Student: A tyrosine on one of the target's helices stands out in a site otherwise rich in alanine and arginine. The target is the bacteriophage T5 Orf172 DNA-binding domain-containing protein from Favolaschia claudopus.

Target sequence: MSPQCAARLLARVARQLPRHQSTRYSTTYTLGRVYNALAARPSRSDRPGLVYWLRMQHRSGLVEWKAGRTDNMQRRLRQWRRQCPGCRITVVDKVRTRYAKKLERCLHLCLKTSDAWKVPSACEACRVLHREKFEVGRFGGITKALNVTRLLRDIVDM

Starting minibinder, 63 residues: MSRDERILYRVRRAAFEGFQRVMEILEPYITDDEYERITESFALVMIRKHQKLRRILERARRR

This is the structural model for those sequences.
């Protein structure tokens, strides 16, 4: 991997992160945490797959955003729809990667250290505690979250 | 985590903490483009120096 290319991609990630945050973490703190995760070897169980974003619209009008990984998007979407039948679930993006666990971890670190991670709460549709829900507005919106996901994929797959 | 990985982690943490203080000072005076260029320059140094430091630590263990 070219050090110059990796440095350029990391700088682009940093530029996308929220600035002037009212959070406890600065942009450079987030970048440091992400850099450490990118520098670590992938888990021996890590495999090629997809990192995806879901929009979940509840009957109440509540919209929730989830980011996760799978090796089969159609199967995973069927599982989600079976789990939460009263929820309108849309796949807004799916990003292929050589290391799905590593990409998911790096993405979650970006979101968590930007205070975009929601506290788990009982789902309106199924009453199960859902984890890995995100306040994408605190991250600057869904488009920015998707851009960061793809930038991180380019680094992970290098 | 191995001894070498703990050392590398501590070095990276210290470097990012220093960089954070620099960027907090500079941020009101620079554009987003300048922010990106400064961050790219820092990241490049980090990548190159940590590759070198990893090799130094590996040689020291073999002595």
């Amino acid at each position: 991997m070219s050090p110059q290319c990796a440095a350029r991609l990391l700088a682009r990630v940093a530029r996308q992160l929220p600035r002037h945050q009212s959070t406890r973490y600065s942009t450079t703190y987030t970048l440091g945490r992400v850099y450490n995760a990118l520098a670590a070897r992938p888990s021996r169980s890590d495999r090629p797959g997809l990192v995806y974003w879901l929009r979940m619209q509840h009957r109440s009008g509540l919209v929730e955003w989830k980011a996760g990984r799978t090796d089969n998007m159609q199967r995973r979407l069927r599982q989600w729809r079976r789990q939460c039948p009263g929820c309108r679930i849309t796949v807004v993006d799916k990003v292929r990667t050589r290391y799905a666990k590593k990409l998911e971890r790096c993405l979650h670190l970006c979101l968590k250290t930007s205070d975009a991670w929601k506290v788990p709460s009982a789902c309106e549709a199924c009453r199960v505690l859902h984890r890995e829900k995100f306040e994408v507005g605190r991250f600057g919106g869904i488009t920015k979250a998707l851009n960061v996901t793809r930038l991180l994929r380019d680094i992970v797959d290098m | 985590m191995s001894r070498d990985e703990r050392i590398l982690y501590r070095v990276r943490r210290a470097a990012f903490e220093g960089f954070q203080r620099v960027m907090e000072i500079l941020e009101p005076y620079i554009t987003d483009d300048e922010y990106e260029r400064i961050t790219e320059s820092f990241a490049l140094v980090m990548i190159r120096k940590h590759q070198k430091l990893r090799r130094i630590l590996e040689r020291a263990r073999r002595r």

How does the binder meet that tyrosine?

Tutor: That is target Tyr35, and binder Arg12, Phe16 and Ile47 gather around it. The binder's first helix runs past target Thr28, Gly32 and Asn36. Its second covers target Ala7 and Ala11 and offers acidic side chains to target Arg8, Arg15 and Arg19. Both chains have a Tyr35 and an Arg12, so watch which is meant. All structures and binding effects here are computed predictions, not experimental findings.

Student: What does D32H do, in the binder's second helix?

Tutor: Predicted affinity is far lower. Binder Asp32 forms a salt bridge with target Arg19, whereas with histidine the binder cannot be placed reliably. Histidine gives up the negative charge, but without trustworthy new contacts the cause of so large a drop stays unknown. The starting sequence remains the incumbent, meaning the best design so far, on which each new design is built.

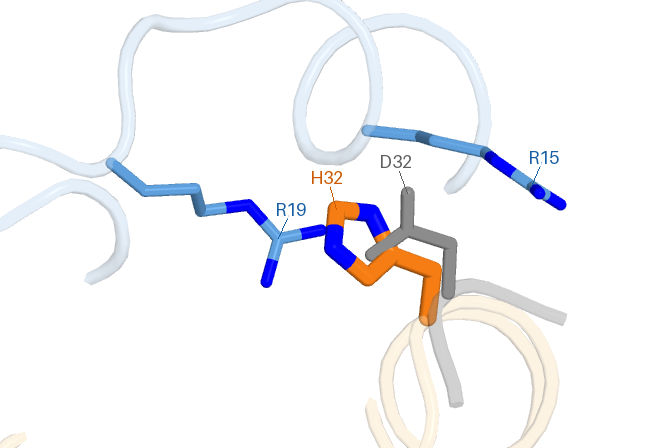
D32H beside target Arg15 and Arg19, with the old side chain gray, the new one orange and target residues blue. Throughout, dashed lines are the polar contacts of just the one model drawn; the text goes by what most predictions agree on, which may be fewer bonds.

Student: And Q20R in the first helix with M46L in the second?

Tutor: The pair is predicted to boost binding and becomes part of the incumbent. Binder Arg20 lies against target Ser26 and Thr28 as glutamine does, though without the hydrogen bond to Ser26. Binder Leu46 rests on target Tyr35, which methionine only grazes, while binder Ala43 loses touch with target Leu10. Better hydrophobic cover for the tyrosine is a plausible reason, but neither mutation is tested alone.

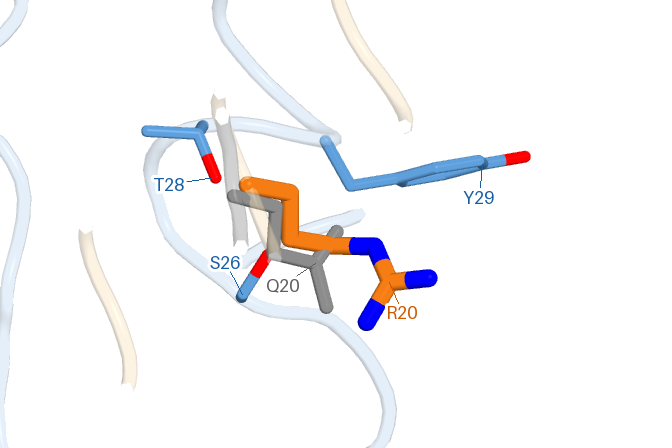
Q20R with target Ser26, Thr28 and Tyr29.

Student: What about A15S and A43L, again one in each helix?

Tutor: Predicted affinity is higher, and both are carried forward. Binder position 15 has no lasting target contact either way. Binder Ala43 reaches only target Ala7, while leucine also reaches Leu10 and Ala11. Nearby, binder Tyr35 gains target Arg15, while binder Leu44 and Ile47 let go of target Ala7 and Ala6, respectively. The small target alanines probably leave room for a larger hydrophobic side chain, though a contribution from the serine cannot be excluded.

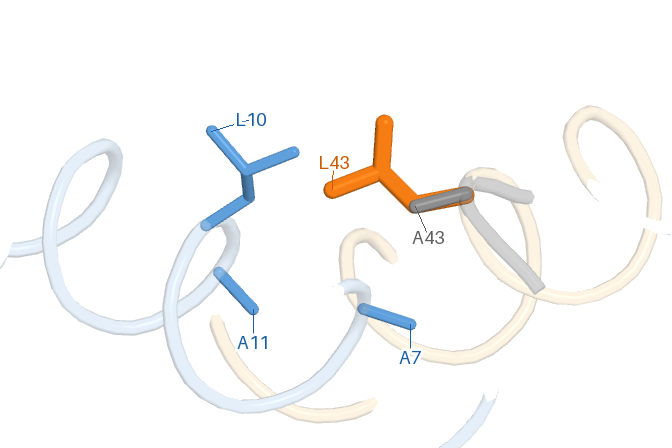
A43L with target Ala7, Leu10 and Ala11.

Student: How does H50D fare, farther along the second helix?

Tutor: It is predicted to boost binding, so it joins the incumbent. Binder His50 hardly meets target Tyr35, but aspartate sits against it and makes a hydrogen bond. Binder Ile47 also regains target Ala6. A carboxylate is a good acceptor for a tyrosine hydroxyl, which likely explains the gain from this single mutation.

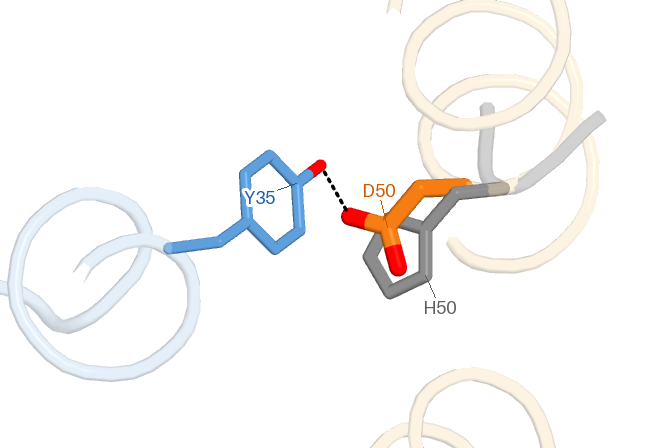
H50D with target Tyr35.

Student: What happens with F16L in the first helix and L53V in the second?

Tutor: Predicted affinity is about the same, and the incumbent stays. Binder Phe16 covers target Leu31, Gly32 and Tyr35, while leucine keeps only Gly32. Binder position 53 makes no persistent contact before or after. A smaller hydrophobic side chain seems adequate over the glycine.

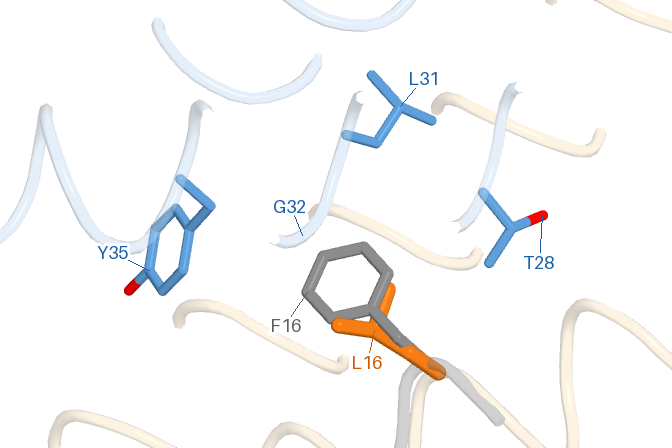
F16L with target Thr28, Leu31, Gly32 and Tyr35.

Student: And F16Q, together with L44F in the second helix?

Tutor: This design has lower predicted affinity and is set aside. Binder Gln16 keeps only target Gly32, and binder Phe44 meets target Pro3 and Gln4 just as leucine does. Binder Gln51 gains a hydrogen bond to the backbone of target Met1, but binder Tyr35 leaves target Arg15, and binder Glu36 loses its salt bridge to target Arg12. Since leucine and glutamine retain the same contact at position 16, glutamine's polarity may be the problem, although the mutations are not separated.

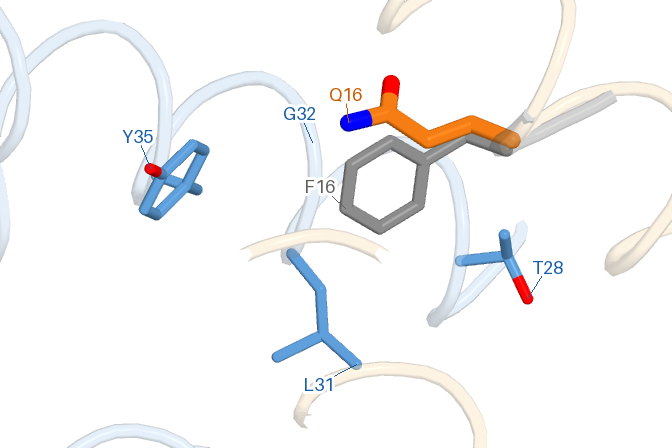
F16Q with target Thr28, Leu31, Gly32 and Tyr35.

Student: What do D32W and D50W do together?

Tutor: They are predicted to diminish binding, so neither is kept. Binder Trp32 lies against target Arg15 and Arg19 in place of the salt bridge, and binder Trp50 touches target Tyr35 without the hydrogen bond. Binder Tyr35, Leu43 and Leu46 also lose target Arg15, Ala11 and Tyr35, respectively. The bulky rings may disturb their neighbours as well as removing polar bonds.

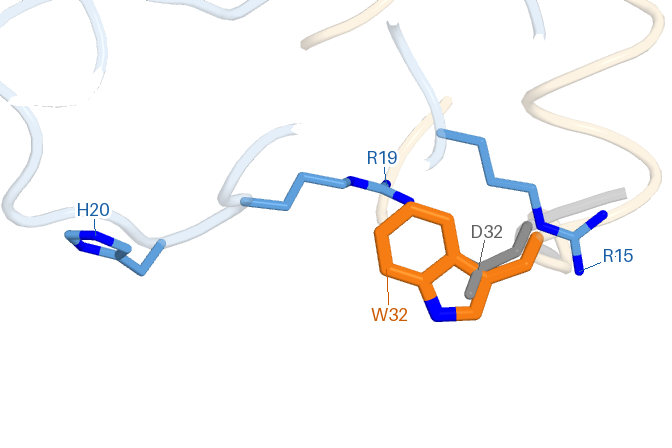
D32W with target Arg15, Arg19 and His20.

Student: How about F19N, in the first helix?

Tutor: Predicted binding is essentially unchanged, and the incumbent stands. Binder Phe19 rests on target Thr28, which asparagine merely brushes. Binder Phe16 picks up that threonine, perhaps compensating for the missing ring.

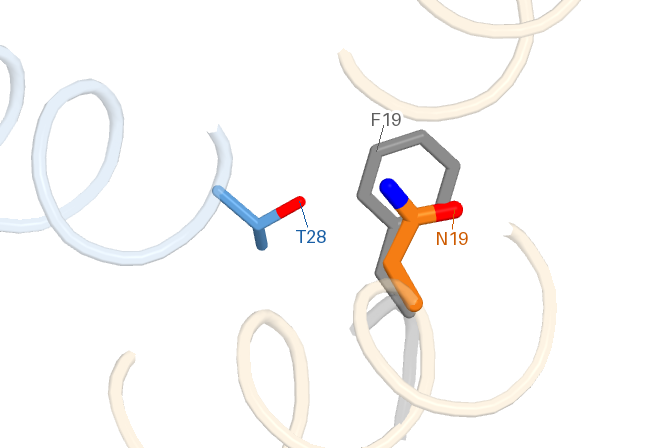
F19N with target Thr28.

Student: What does D32E give?

Tutor: Much the same predicted affinity, so aspartate stays. Glutamate is one methylene longer and preserves the salt bridge with target Arg19, whose flexible side chain can presumably accommodate either length.

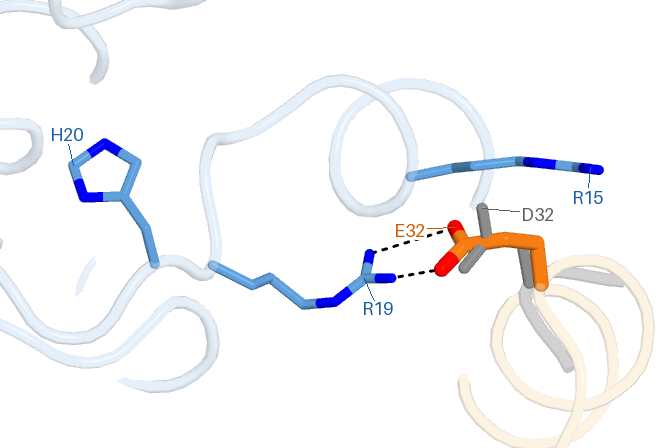
D32E with target Arg15, Arg19 and His20.

Student: And R12V in the first helix with E36T in the second?

Tutor: Predicted affinity is lower, and the pair is dropped. Binder Val12 still touches target Tyr35 but lacks arginine's hydrogen bond to target Asn36. Binder Glu36 forms salt bridges with target Arg12 and Arg15, whereas the short, neutral threonine keeps only the contact with target Ala11. Binder Tyr35 also loses target Arg15. Lost polar bonds at either mutated position could account for the decline.

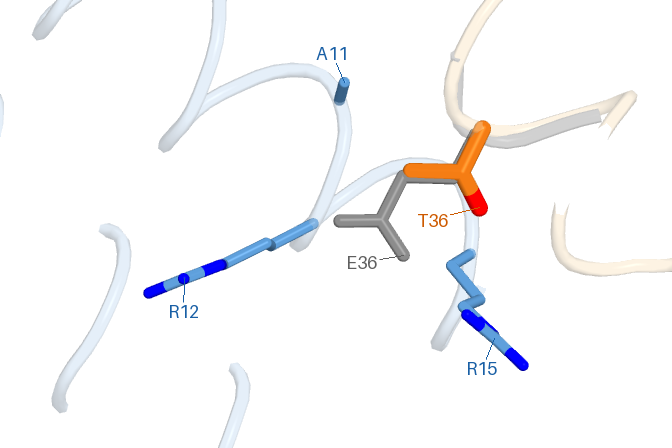
E36T with target Ala11, Arg12 and Arg15.

Student: What about E40H, one turn along the second helix?

Tutor: It leaves predicted affinity about level and is not adopted. In the incumbent, binder Glu40 lies against target Ala7, Arg8 and Ala11, and histidine keeps Ala7 and Arg8. Binder Leu44 gains target Ala7 and binder Gln51 hydrogen-bonds to the backbone of target Met1, while binder Tyr35 loses target Arg15. The negative charge appears dispensable here.

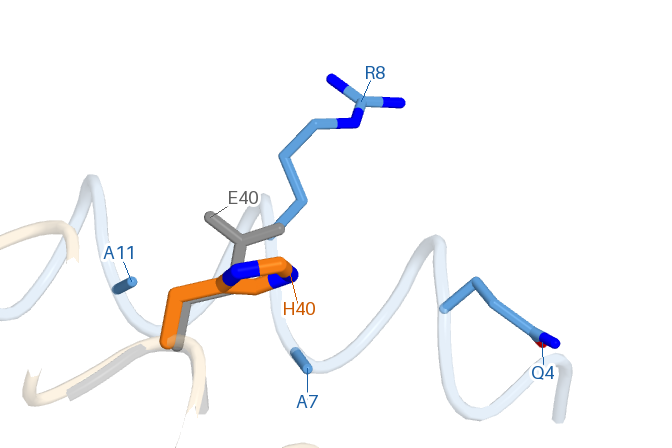
E40H with target Gln4, Ala7, Arg8 and Ala11.

Student: How does Y35K turn out, in the binder's second helix?

Tutor: There is no clear change in predicted binding, so the incumbent holds. Binder Tyr35 contacts target Ala14, Arg15 and Arg19 and hydrogen-bonds to target Thr27. Lysine instead brings a positive charge close to Arg19, and binder Glu36 parts from target Arg12. These changes look unfavorable, so the contacts do not explain the result.

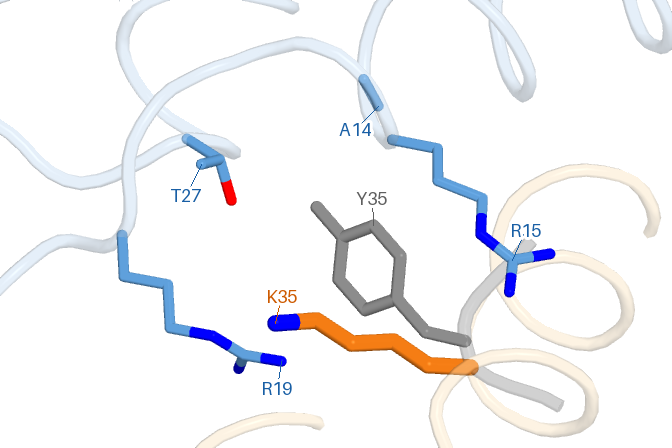
Y35K with target Ala14, Arg15, Arg19 and Thr27.

Student: And Y35D combined with L44F?

Tutor: Predicted affinity is again similar, and neither is retained. Binder Asp35 trades the tyrosine's contacts for a salt bridge with target Arg19, while binder Glu27 and Glu36 lose theirs with target Arg19 and Arg12, respectively. Binder Phe44 keeps target Pro3 and Gln4. The new charge pair may simply offset what is lost.

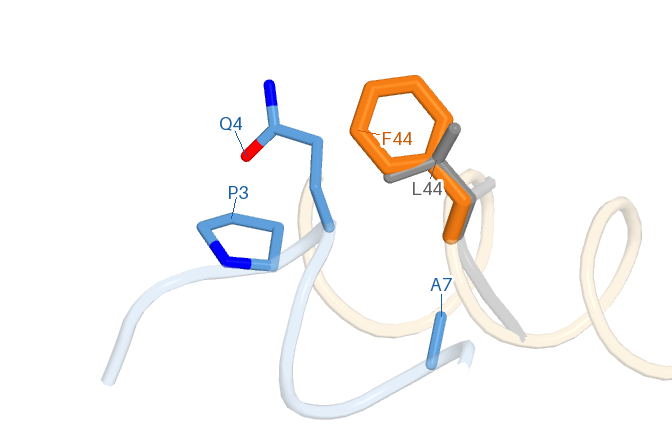
L44F with target Pro3, Gln4 and Ala7.

Student: What comes of Y9R in the first helix and Q51E in the second?

Tutor: The design roughly ties the incumbent in predicted affinity and does not replace it. Binder position 9 still rests on target Asn36, and binder position 51 still only skims target Pro3. Binder Asp50 loses its hydrogen bond to target Tyr35, a caution against crediting that bond alone for the benefit of H50D.

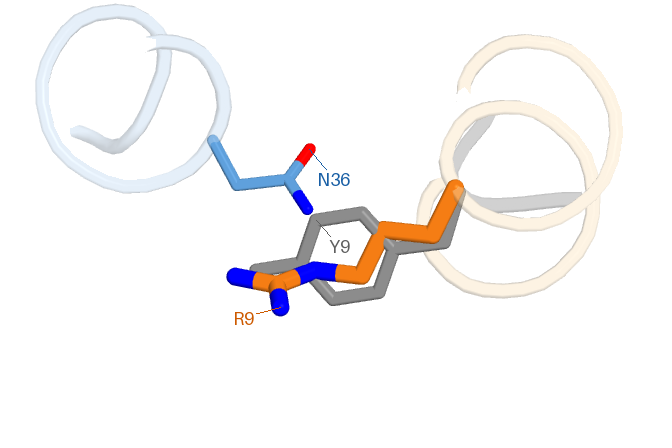
Y9R with target Asn36.

Student: How about R12H with Y35E?

Tutor: Together they are predicted to diminish binding, and the incumbent stays. Binder His12 preserves arginine's contact with target Tyr35 and its hydrogen bond to target Asn36. Binder Glu35 replaces the tyrosine's contacts with a salt bridge to target Arg19, while binder Glu27 loses its own and binder Glu36 no longer lies against target Arg12. That resembles the tolerated Y35D design, so the contacts leave the drop unexplained.

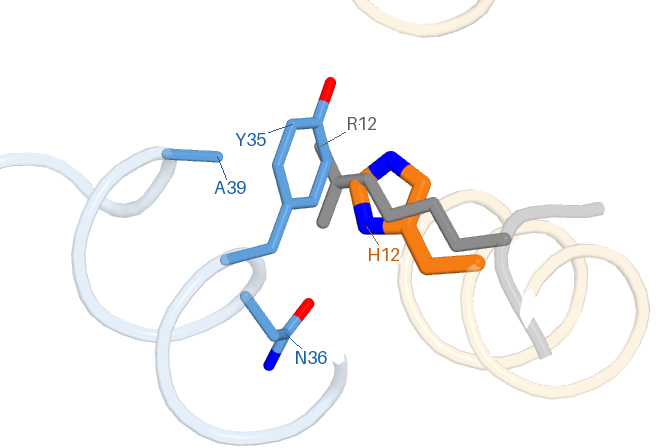
R12H with target Tyr35, Asn36 and Ala39.

Student: What does D32P do?

Tutor: Predicted affinity hardly moves, and the mutation is not kept. Proline gives up the salt bridge and only grazes target Arg15 and Arg19. It is often tolerated near the beginning of a helix, which may apply here. The bridge therefore looks dispensable, and its loss alone cannot explain D32H.

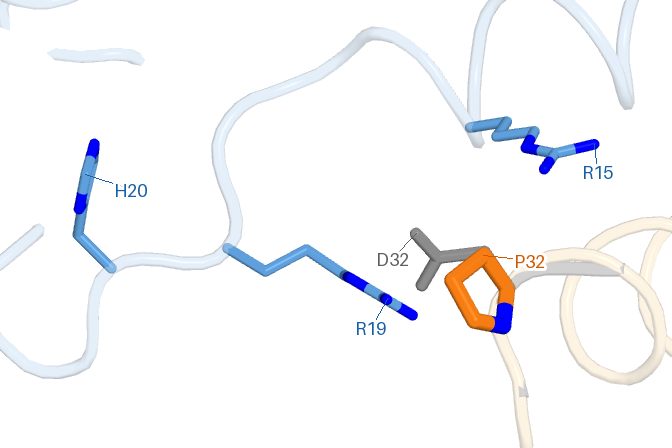
D32P with target Arg15, Arg19 and His20.

Student: And E27D, in the first helix?

Tutor: It is predicted to bind about as well as the incumbent, which keeps its place. The shorter aspartate still forms the salt bridge with target Arg19, so either acid seems to have enough reach.

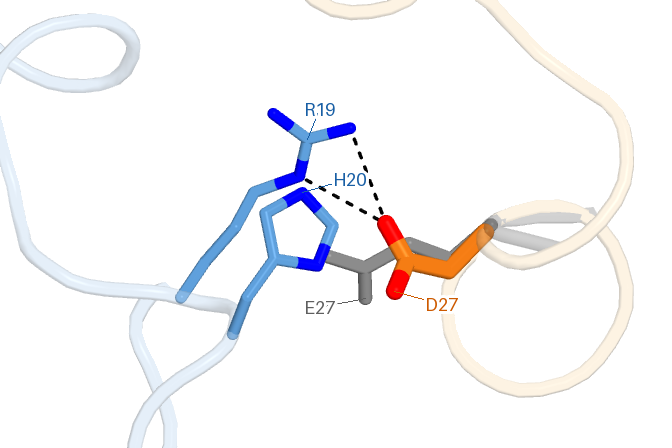
E27D with target Arg19 and His20.

Student: What happens with F16Y and E40V?

Tutor: Predicted affinity is far lower, and both are discarded. Binder Tyr16 keeps target Gly32 but exchanges Leu31 and Tyr35 for Tyr29, while binder Val40 retains only target Ala11. Binder Arg12 gains packing against target Asn36, but binder Arg20 leaves target Thr28, and binder Glu27 and Asp33 lose their salt bridges to target Arg19 and Arg15. The added hydroxyl may displace the ring, and valine is a poor helix former. Either could unsettle the interface.

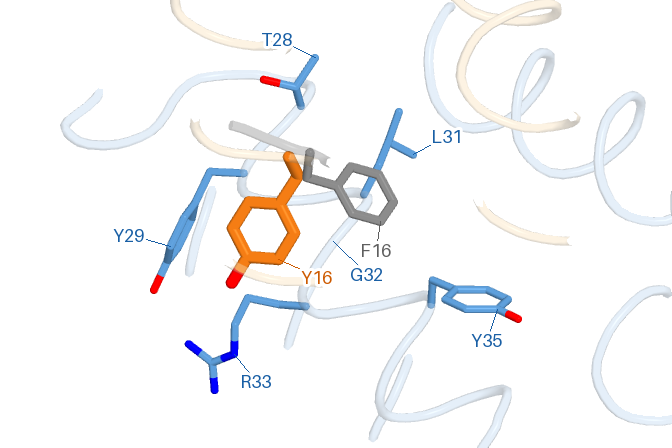
F16Y with target Thr28, Tyr29, Leu31, Gly32, Arg33 and Tyr35.

Student: Which design is best overall?

Tutor: The one carrying A15S, Q20R, A43L, M46L and H50D. Its predicted affinity is far higher than that of the start, and its interface is modelled with confidence.

Final sequence: MSRDERILYRVRRASFEGFRRVMEILEPYITDDEYERITESFLLVLIRKDQKLRRILERARRR

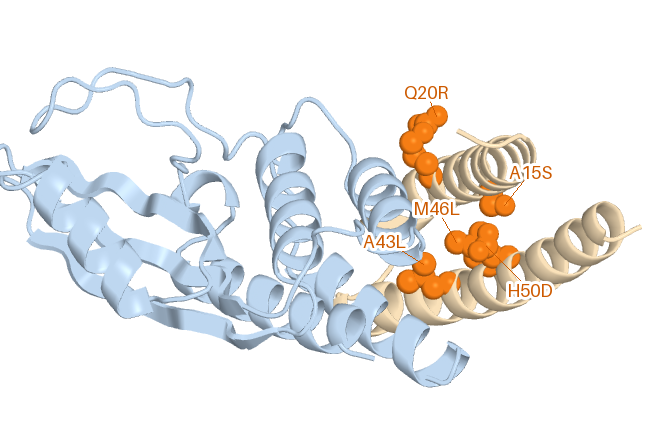
The whole final complex, with the target pale blue, the binder pale orange and side chains that differ from the start as orange spheres.

Student: So what does this target want from a binder?

Tutor: The predictions favor close company for target Tyr35, with aspartate at binder position 50 and leucine at 46, plus leucine at 43 over target Ala7, Leu10 and Ala11. Only the aspartate's benefit is isolated, since each leucine arrives with another mutation. On evidence from paired mutations, they also favor phenylalanine or leucine at binder position 16, binder Arg12 beside target Asn36, and binder Glu36 facing target Arg12 and Arg15.

Binder positions 9, 19, 27, 35 and 40 each accept some change, and a new acid at 35 facing target Arg19 brings no predicted gain. Binder position 32 takes aspartate, glutamate or proline, but histidine is best avoided. The predictions also argue against tryptophans at 32 and 50 together and, with less certainty about the individual mutation, against polar groups at 16, shorter replacements at 12 and 36, and valine at 40.